Reshaping a minibinder against a Nocardioides DUF4878 protein

The starting design is a helical minibinder of 69 residues that rests mainly its third helix against a DUF4878 domain-containing protein from Nocardioides sp. Root140. All structures and binding verdicts here come from scored predictions, not measurements.

Target: MGVVNRLRTMVTACAATVVLAGCGSSTGGDEVADEPTPTTSASSVDQVDEVTAAEQFLTLWARPNLSYAEWWAALRPLLNAAGRQAYSDTDPAVVPALRITGELEVEKSPVETYGRVRVPTDQGVFVVQLQRPSAQDRWLVTRLWFPGDTPPEL

Starting binder: MEEEFREFRRLFRELMRELARGEFDPEKFGRWMELARELSRAGLSPEVMIQLRKNVWLVRRAVRRYLAR

Predicted starting complex, target first:
């Protein structure tokens, strides 16, 4: 009964109008316009190894000057569902800035679908935990272990 | 346990706001840490446990910085 919904979101799509006056094209000589350079739409992080994935995540994590929306938009694609649920309630302003101070070290893992990367920083050593469904899938962060945490042994 | 976790998050926000202003309430911190330990023992969902660990690290870091001043 009664669908009572009157919420109208007026997102005015700005017509980004590039209007060529119709038949006016016959005025200009018909030069072949250079085709626009195709945007590299295939730029993807699918092929990054776990070290690169861990570095990207921690670098984007520790940005206290961003709005939540900007901060979360950058982090959410790097997290799996559990990580998204665990970290979405984080005010970036309380997360300290940090600097990576040494080489990242991969911890030995018994399976190719699970990884841990130790990241030395000026705030201590973080351990970034990552998972992927198969060896052919991209790494997603599942958990961040903070300095002083004791991650369970692998 | 939802009530305890809600209280844990409320006290977290209070402690962090106070510490950001250069204020520290050691009794409130002690009660908050005890609540964190109780929640940790309760066997809550993994996502709640991860939030617990995050908030504990953030508060403890802020307390250490306060005490170092």
């Amino acid at each position: 009964m009664g669908v009572v919904n009157r919420l109208r979101t007026m997102v005015t799509a700005c017509a980004a109008t590039v209007v060529l006056a119709g038949c006016g094209s016959s005025t200009g000589g018909d030069e072949v316009a250079d085709e626009p350079t195709p945007t590299t739409s295939a730029s993807s992080v699918d092929q990054v190894d776990e070290v690169t994935a861990a570095e990207q995540f921690l670098t984007l994590w520790a940005r206290p000057n961003l709005s939540y929306a900007e901060w979360w938009a950058a982090l959410r694609p790097l997290l799996n569902a559990a990580g998204r649920q665990a970290y979405s309630d984080t005010d970036p302003a309380v997360v300290p800035a940090l600097r990576i101070t040494g080489e990242l070290e991969v911890e030995k893992s018994p399976v190719e679908t699970y990884g841990r990367v130790r990241v030395p920083t000026d705030q201590g050593v973080f351990v970034v935990q990552l998972q992927r469904p198969s060896a052919q899938d991209r790494w997603l962060v599942t958990r961040l272990w903070f300095p002083g945490d004791t991650p369970p042994e692998l | 346990m939802e009530e305890e976790f809600r209280e844990f998050r409320r006290l977290f926000r209070e402690l962090m706001r106070e510490l950001a202003r250069g204020e520290f309430d050691p009794e409130k911190f002690g009660r908050w840490m005890e609540l964190a330990r109780e929640l940790s023992r309760a066997g809550l969902s993994p996502e709640v446990m991860i939030q617990l660990r995050k908030n504990v690290w953030l508060v403890r870091r802020a307390v250490r910085r306060y005490l170092a001043r």

The binder's third helix runs from target Gln85 and Ala86, across Tyr87, Thr90 and Phe146, to Pro96. From its first helix, Arg9 forms a salt bridge with target Asp89, and Met16 touches target Val94. Below, replaced residues are always the binder's, and the partners they contact are the target's.

The first candidate changes Arg61 to Val, removing a side chain that packs against Pro96 and hydrogen-bonds to Gln123. It ranks about level with the start, which is retained. Valine keeps the Pro96 contact but loses the hydrogen bond, suggesting that this bond is dispensable here.

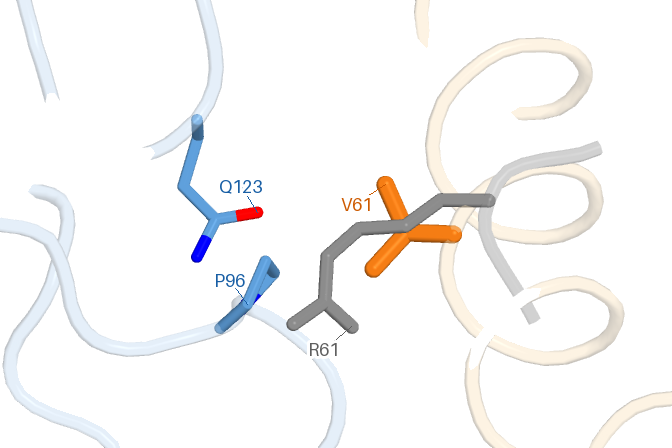
Arg61 to Val beside Pro96 and Gln123, with the old side chain gray, the new one orange and target residues blue. In every panel, a dashed line is a polar contact in that particular model; some don't hold up in repeat predictions, and the text doesn't count them.

Next comes Lys54 to Tyr. The lysine lies against target Trp61, Tyr87, Thr90 and Phe146, and hydrogen-bonds to Thr90. This replacement is predicted to diminish binding and is dropped. Tyrosine keeps those neighbors and adds a hydrogen bond to Trp61, but binder Trp57 loses its bond to the Pro147 backbone. A rigid ring may fit less comfortably than a flexible chain.

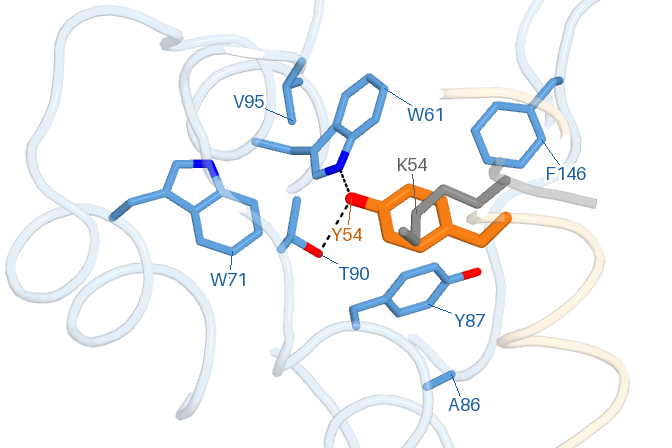
Lys54 to Tyr among target Trp61, Tyr87, Thr90 and Phe146.

Arg61 to His is then paired with Arg65 to Lys. The first arginine touches Pro96 and Gln123, while the second has no steady partner. The candidate ranks higher and becomes the best design so far. Histidine packs against both partners and preserves the Gln123 hydrogen bond, while Lys65 stays free. The compact polar ring plausibly helps, although the pairing leaves the credit uncertain.

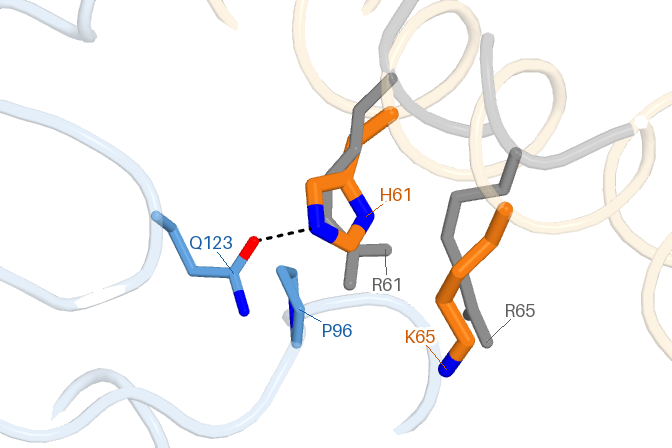
Arg61 to His and Arg65 to Lys, with target Pro96 and Gln123.

Arg9 to Glu reverses the charge that initially paired with Asp89, and Ile50 to Val shortens a side chain lying on Ala86, Tyr87 and Arg143. Together they are predicted to destabilize the complex greatly, so neither stays. The binder shifts and Glu9 has no stable contact, though valine keeps the same neighbors. Repulsion from Asp89, looser packing or both could be responsible.

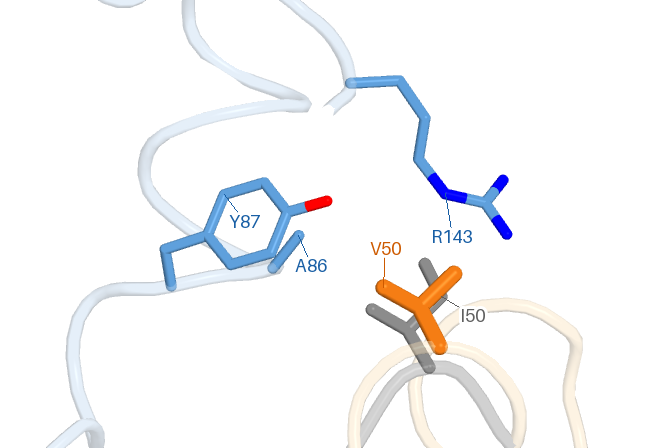
Ile50 to Val near target Ala86, Tyr87 and Arg143, with the old binder laid onto the new pose.

The following candidate combines Arg53 to Ile with His61 to Arg. Arg53 sits near the similarly charged Arg143, and His61 touches Pro96 and Gln123. By the score it is far inferior, and it is discarded. No reliable binding arrangement emerges, so contacts cannot explain the drop or assign it to either replacement.

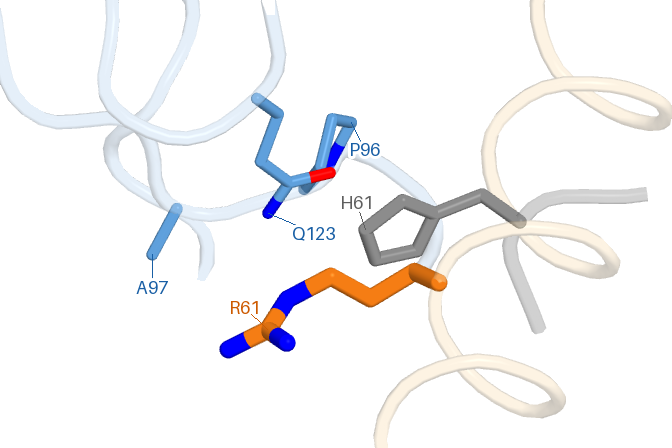
His61 to Arg with target Pro96, Ala97 and Gln123.

Glu47 to Ser trims an acidic residue resting on Gln85. The replacement is predicted to boost binding and is carried forward. Serine still touches Gln85, and binder Arg53 recovers a salt bridge to Asp149 that the starting design had. With little changed at position 47 itself, any benefit may be indirect.

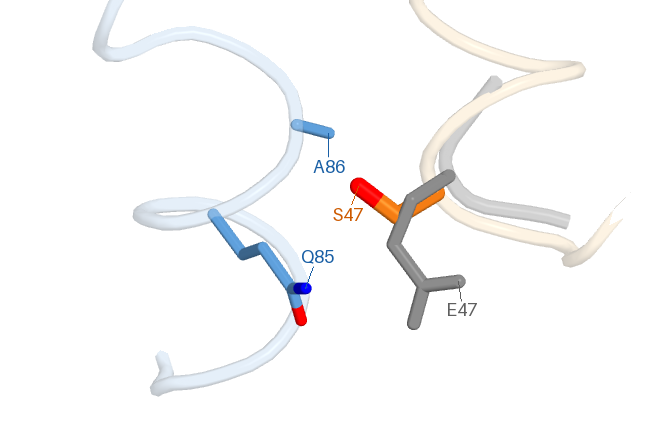
Glu47 to Ser beside target Gln85 and Ala86.

Leu58, which touches only Val94, now changes to Phe. This candidate ranks higher and takes over as the best design so far. The ring reaches target Trp61, Thr90, Val94, Val95, Pro96 and Phe146, while binder Trp57 loses touch with Phe126. Filling this largely hydrophobic hollow may help in this design, though extra contacts alone do not guarantee a gain.

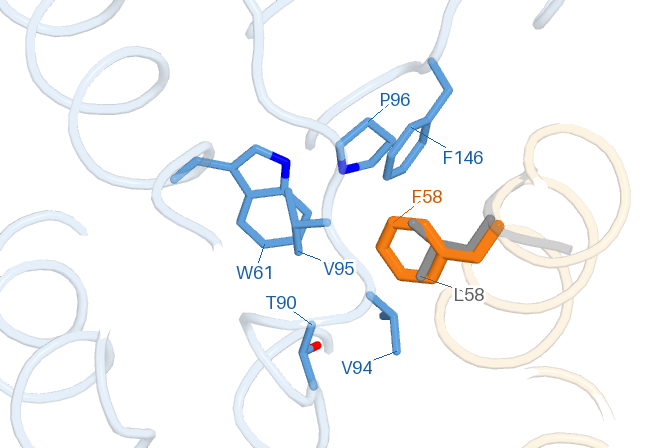
Leu58 to Phe among target Trp61, Thr90, Val94, Val95, Pro96 and Phe146.

Two more aromatic replacements follow: Ile50 to Tyr, on Ala86, Tyr87 and Arg143, and Arg53 to Phe, near Arg143 and Asp149. The pair ranks far lower and is set aside. Tyrosine adds contact with Trp145 and hydrogen bonds to Tyr87 and the Leu144 backbone, but Phe53 finds no lasting partner and the binder moves. Added bulk or the lost Asp149 salt bridge might be the cause.

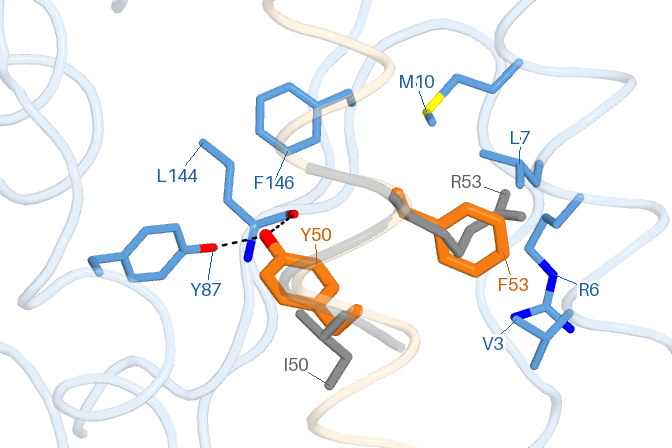
Ile50 to Tyr and Arg53 to Phe near target Tyr87, Leu144 and Phe146, with the old binder laid onto the new pose.

Trying Ile50 to Tyr alone isolates the change over Ala86, Tyr87 and Arg143. It is predicted to diminish binding sharply, so isoleucine remains. Tyrosine makes the same new bonds, but binder Ser47 leaves Gln85, and binder Lys54 trades a backbone hydrogen bond at Asp89 for one at Ala86. The large ring probably disturbs how the helix sits, enough to hurt without any change at position 53.

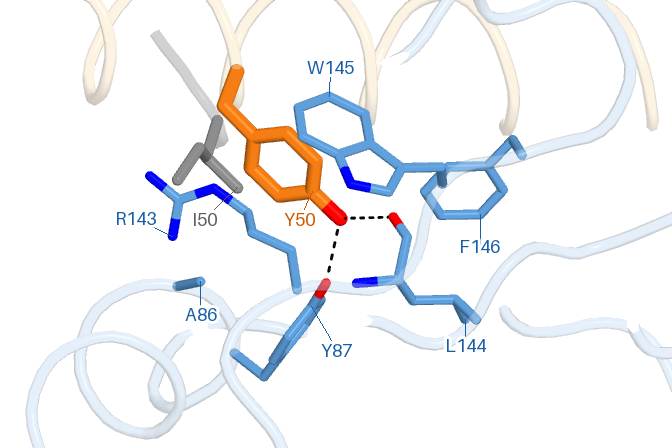
Ile50 to Tyr with target Ala86, Tyr87, Arg143 and Trp145.

On the first helix, Met16 to Gln puts a polar side chain where methionine touches Val94. Predicted binding is essentially unchanged, and methionine stays. Glutamine makes the same contact, so reach may matter more here than hydrophobicity.

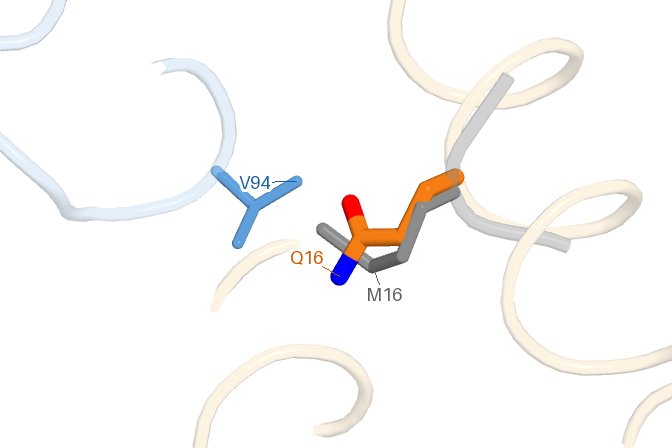
Met16 to Gln beside target Val94.

Trp32 to Phe alters a second-helix residue with no steady target contact, while Gln51 to Gly removes a side chain lying against Ala86. The result is superior by the score, and both replacements are kept. Phe32 remains off the interface and Gly51 only grazes Ala86, which binder Ser47 now touches. Less bulk may let the helix settle closer, but an effect of Phe32 on the fold cannot be excluded.

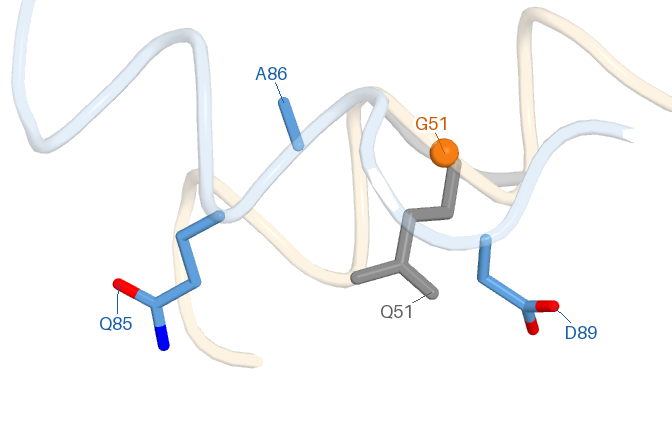
Gln51 to Gly near target Gln85, Ala86 and Asp89.

Another candidate joins Met16 to Gln, at Val94, with Phe58 to Leu, in the hollow between target Trp61 and Pro96. It ranks about the same and is not adopted. Both new residues touch only Val94. The ring's broad packing thus appears dispensable in this background, despite its earlier gain.

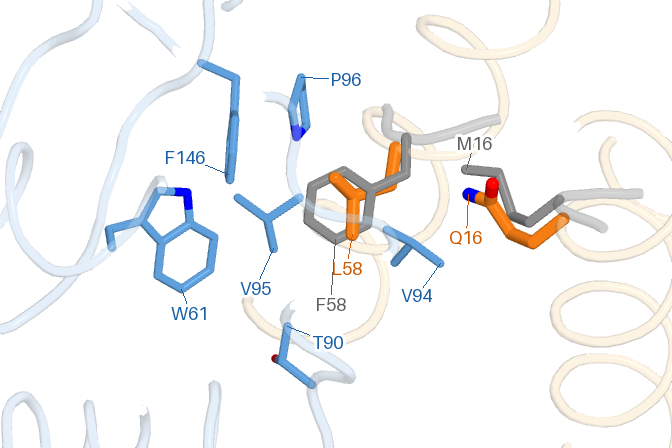
Phe58 to Leu and Met16 to Gln, with target Trp61, Val94, Pro96 and Phe146.

Ser47 to Glu comes with Arg53 to Ile. The serine now hydrogen-bonds to Gln85 and also touches Ala86, while the arginine lies near Arg143. Predicted stability holds steady, leaving the best design so far in place. Glutamate packs against Ala82, Gln85 and Ala86, and isoleucine just brushes Arg143 and Asp149. Both positions may be tolerant, or relief of charge repulsion may offset the lost hydrogen bond.

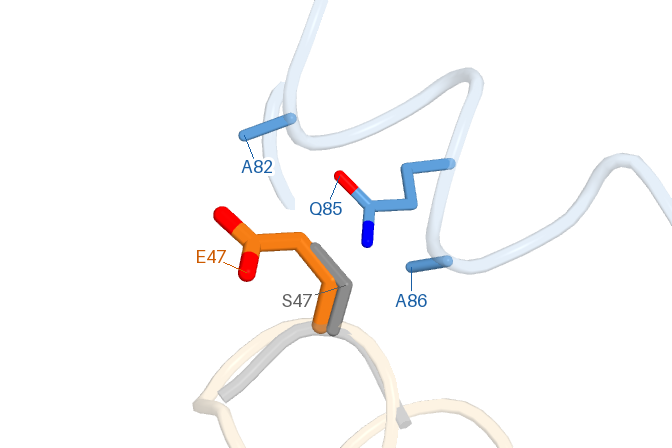
Ser47 to Glu beside target Ala82, Gln85 and Ala86.

Trp57 to Val and Phe58 to Tyr change adjacent rings. The tryptophan covers Pro96, Phe146 and Pro147 and bonds to the Pro147 backbone, while the phenylalanine fills the hollow. This candidate is predicted to destabilize the complex severely and is rejected. The model cannot place it with confidence. Losing the broad indole surface or burying a hydroxyl could each be costly, but neither is tested alone.

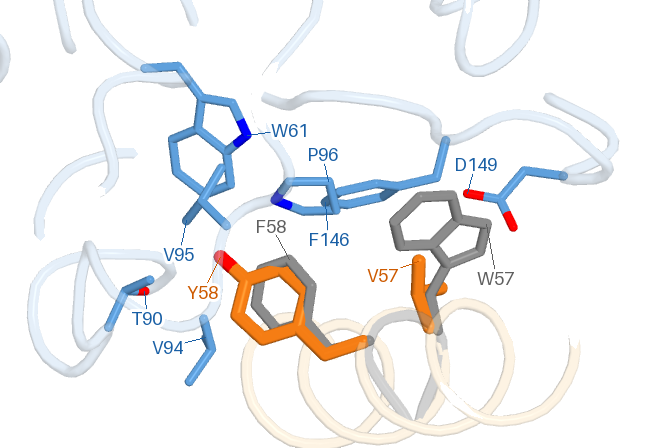
Trp57 to Val and Phe58 to Tyr near target Trp61, Pro96 and Phe146, with the variant laid onto the earlier design's pose.

Ser47 to Val takes away the hydroxyl that bonds to Gln85. The ranking hardly moves, and serine is retained. Valine still packs against Gln85 and Ala86, implying that the hydrogen bond contributes little.

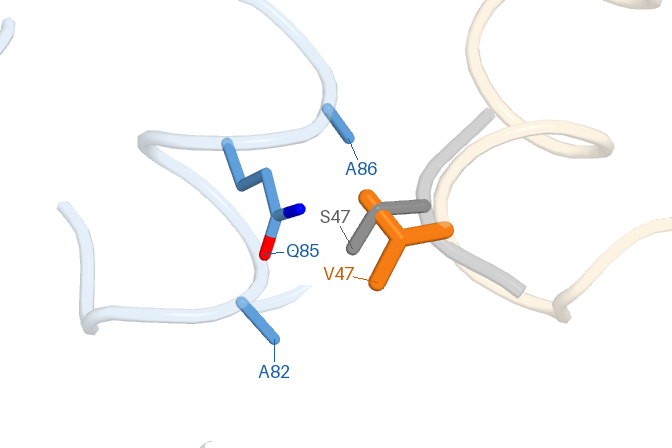
Ser47 to Val with target Ala82, Gln85 and Ala86.

Phe58 to Ile swaps the ring in the hollow for a branched side chain. By the score the two are comparable, so phenylalanine stays. Isoleucine touches only Val94, but binder Trp57 regains contact with Phe126, which may partly compensate.

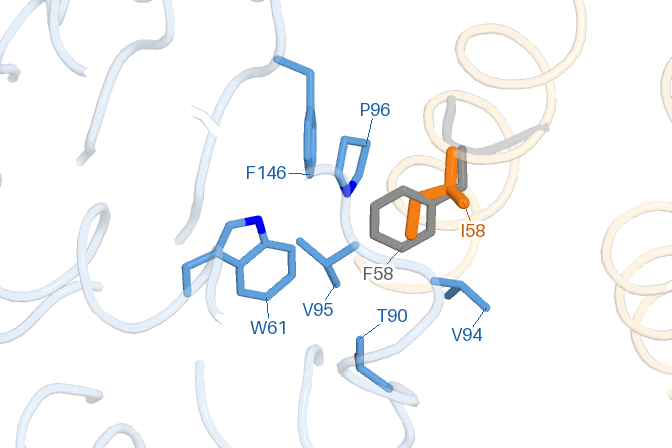
Phe58 to Ile among target Trp61, Thr90, Val94, Val95, Pro96 and Phe146.

Met16 to Ser shortens the residue on Val94, and Ile50 to Glu brings a charge to Ala86, Tyr87 and Arg143. The candidate ranks much lower and is abandoned. Serine scarcely reaches Val94, while glutamate forms a salt bridge with Arg143 and a hydrogen bond to Tyr87. These bonds may not repay the cost of burying a charge, although the lost packing at position 16 could also matter.

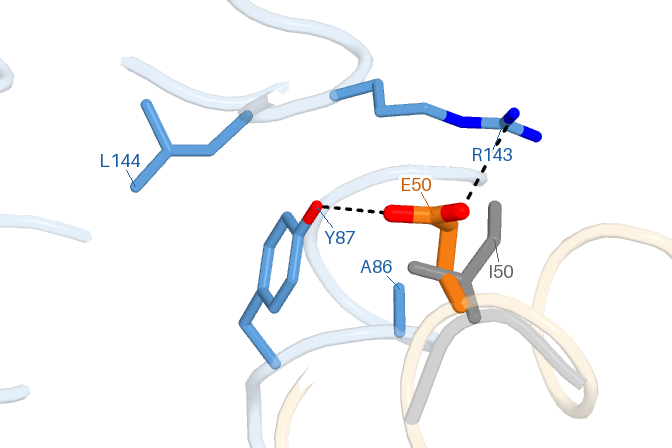
Ile50 to Glu with target Ala86, Tyr87, Arg143 and Leu144.

The best design overall carries Trp32 to Phe, Glu47 to Ser, Gln51 to Gly, Leu58 to Phe, Arg61 to His and Arg65 to Lys. It ranks far higher than the start, with a confidently predicted interface.

Final binder: MEEEFREFRRLFRELMRELARGEFDPEKFGRFMELARELSRAGLSPSVMIGLRKNVWFVRHAVRKYLAR

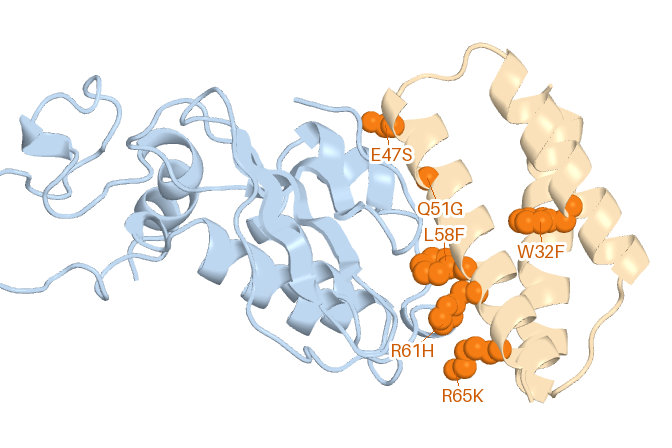
The final complex, with the target pale blue, the binder pale orange and side chains that differ from the start as orange spheres.

Against this target, the predictions favor a helix anchored by binder positions 50, 54, 57 and 58. Position 50 suits a medium hydrophobic side chain over Ala86, Tyr87 and Arg143, since every candidate that replaces isoleucine ranks far lower. Lysine is preferred to tyrosine at 54, beside Thr90. Tryptophan at 57 covers Pro96, Phe146 and Pro147, though its contribution is never isolated. Position 58 takes a nonpolar residue against Val94, with phenylalanine helping once and leucine or isoleucine later doing about as well.

Around this core, the favored design has histidine at 61 facing Gln123, glycine at 51 beside Ala86, and enough length at 16 to reach Val94. Position 47 accepts varied side chains. The predictions argue against tyrosine at 50 or 54 and, less certainly because they come in pairs, against acidic residues at 9 or 50 and a small residue at 57. New hydrogen bonds and salt bridges appear to be a poor trade when they disturb the fit of the helix.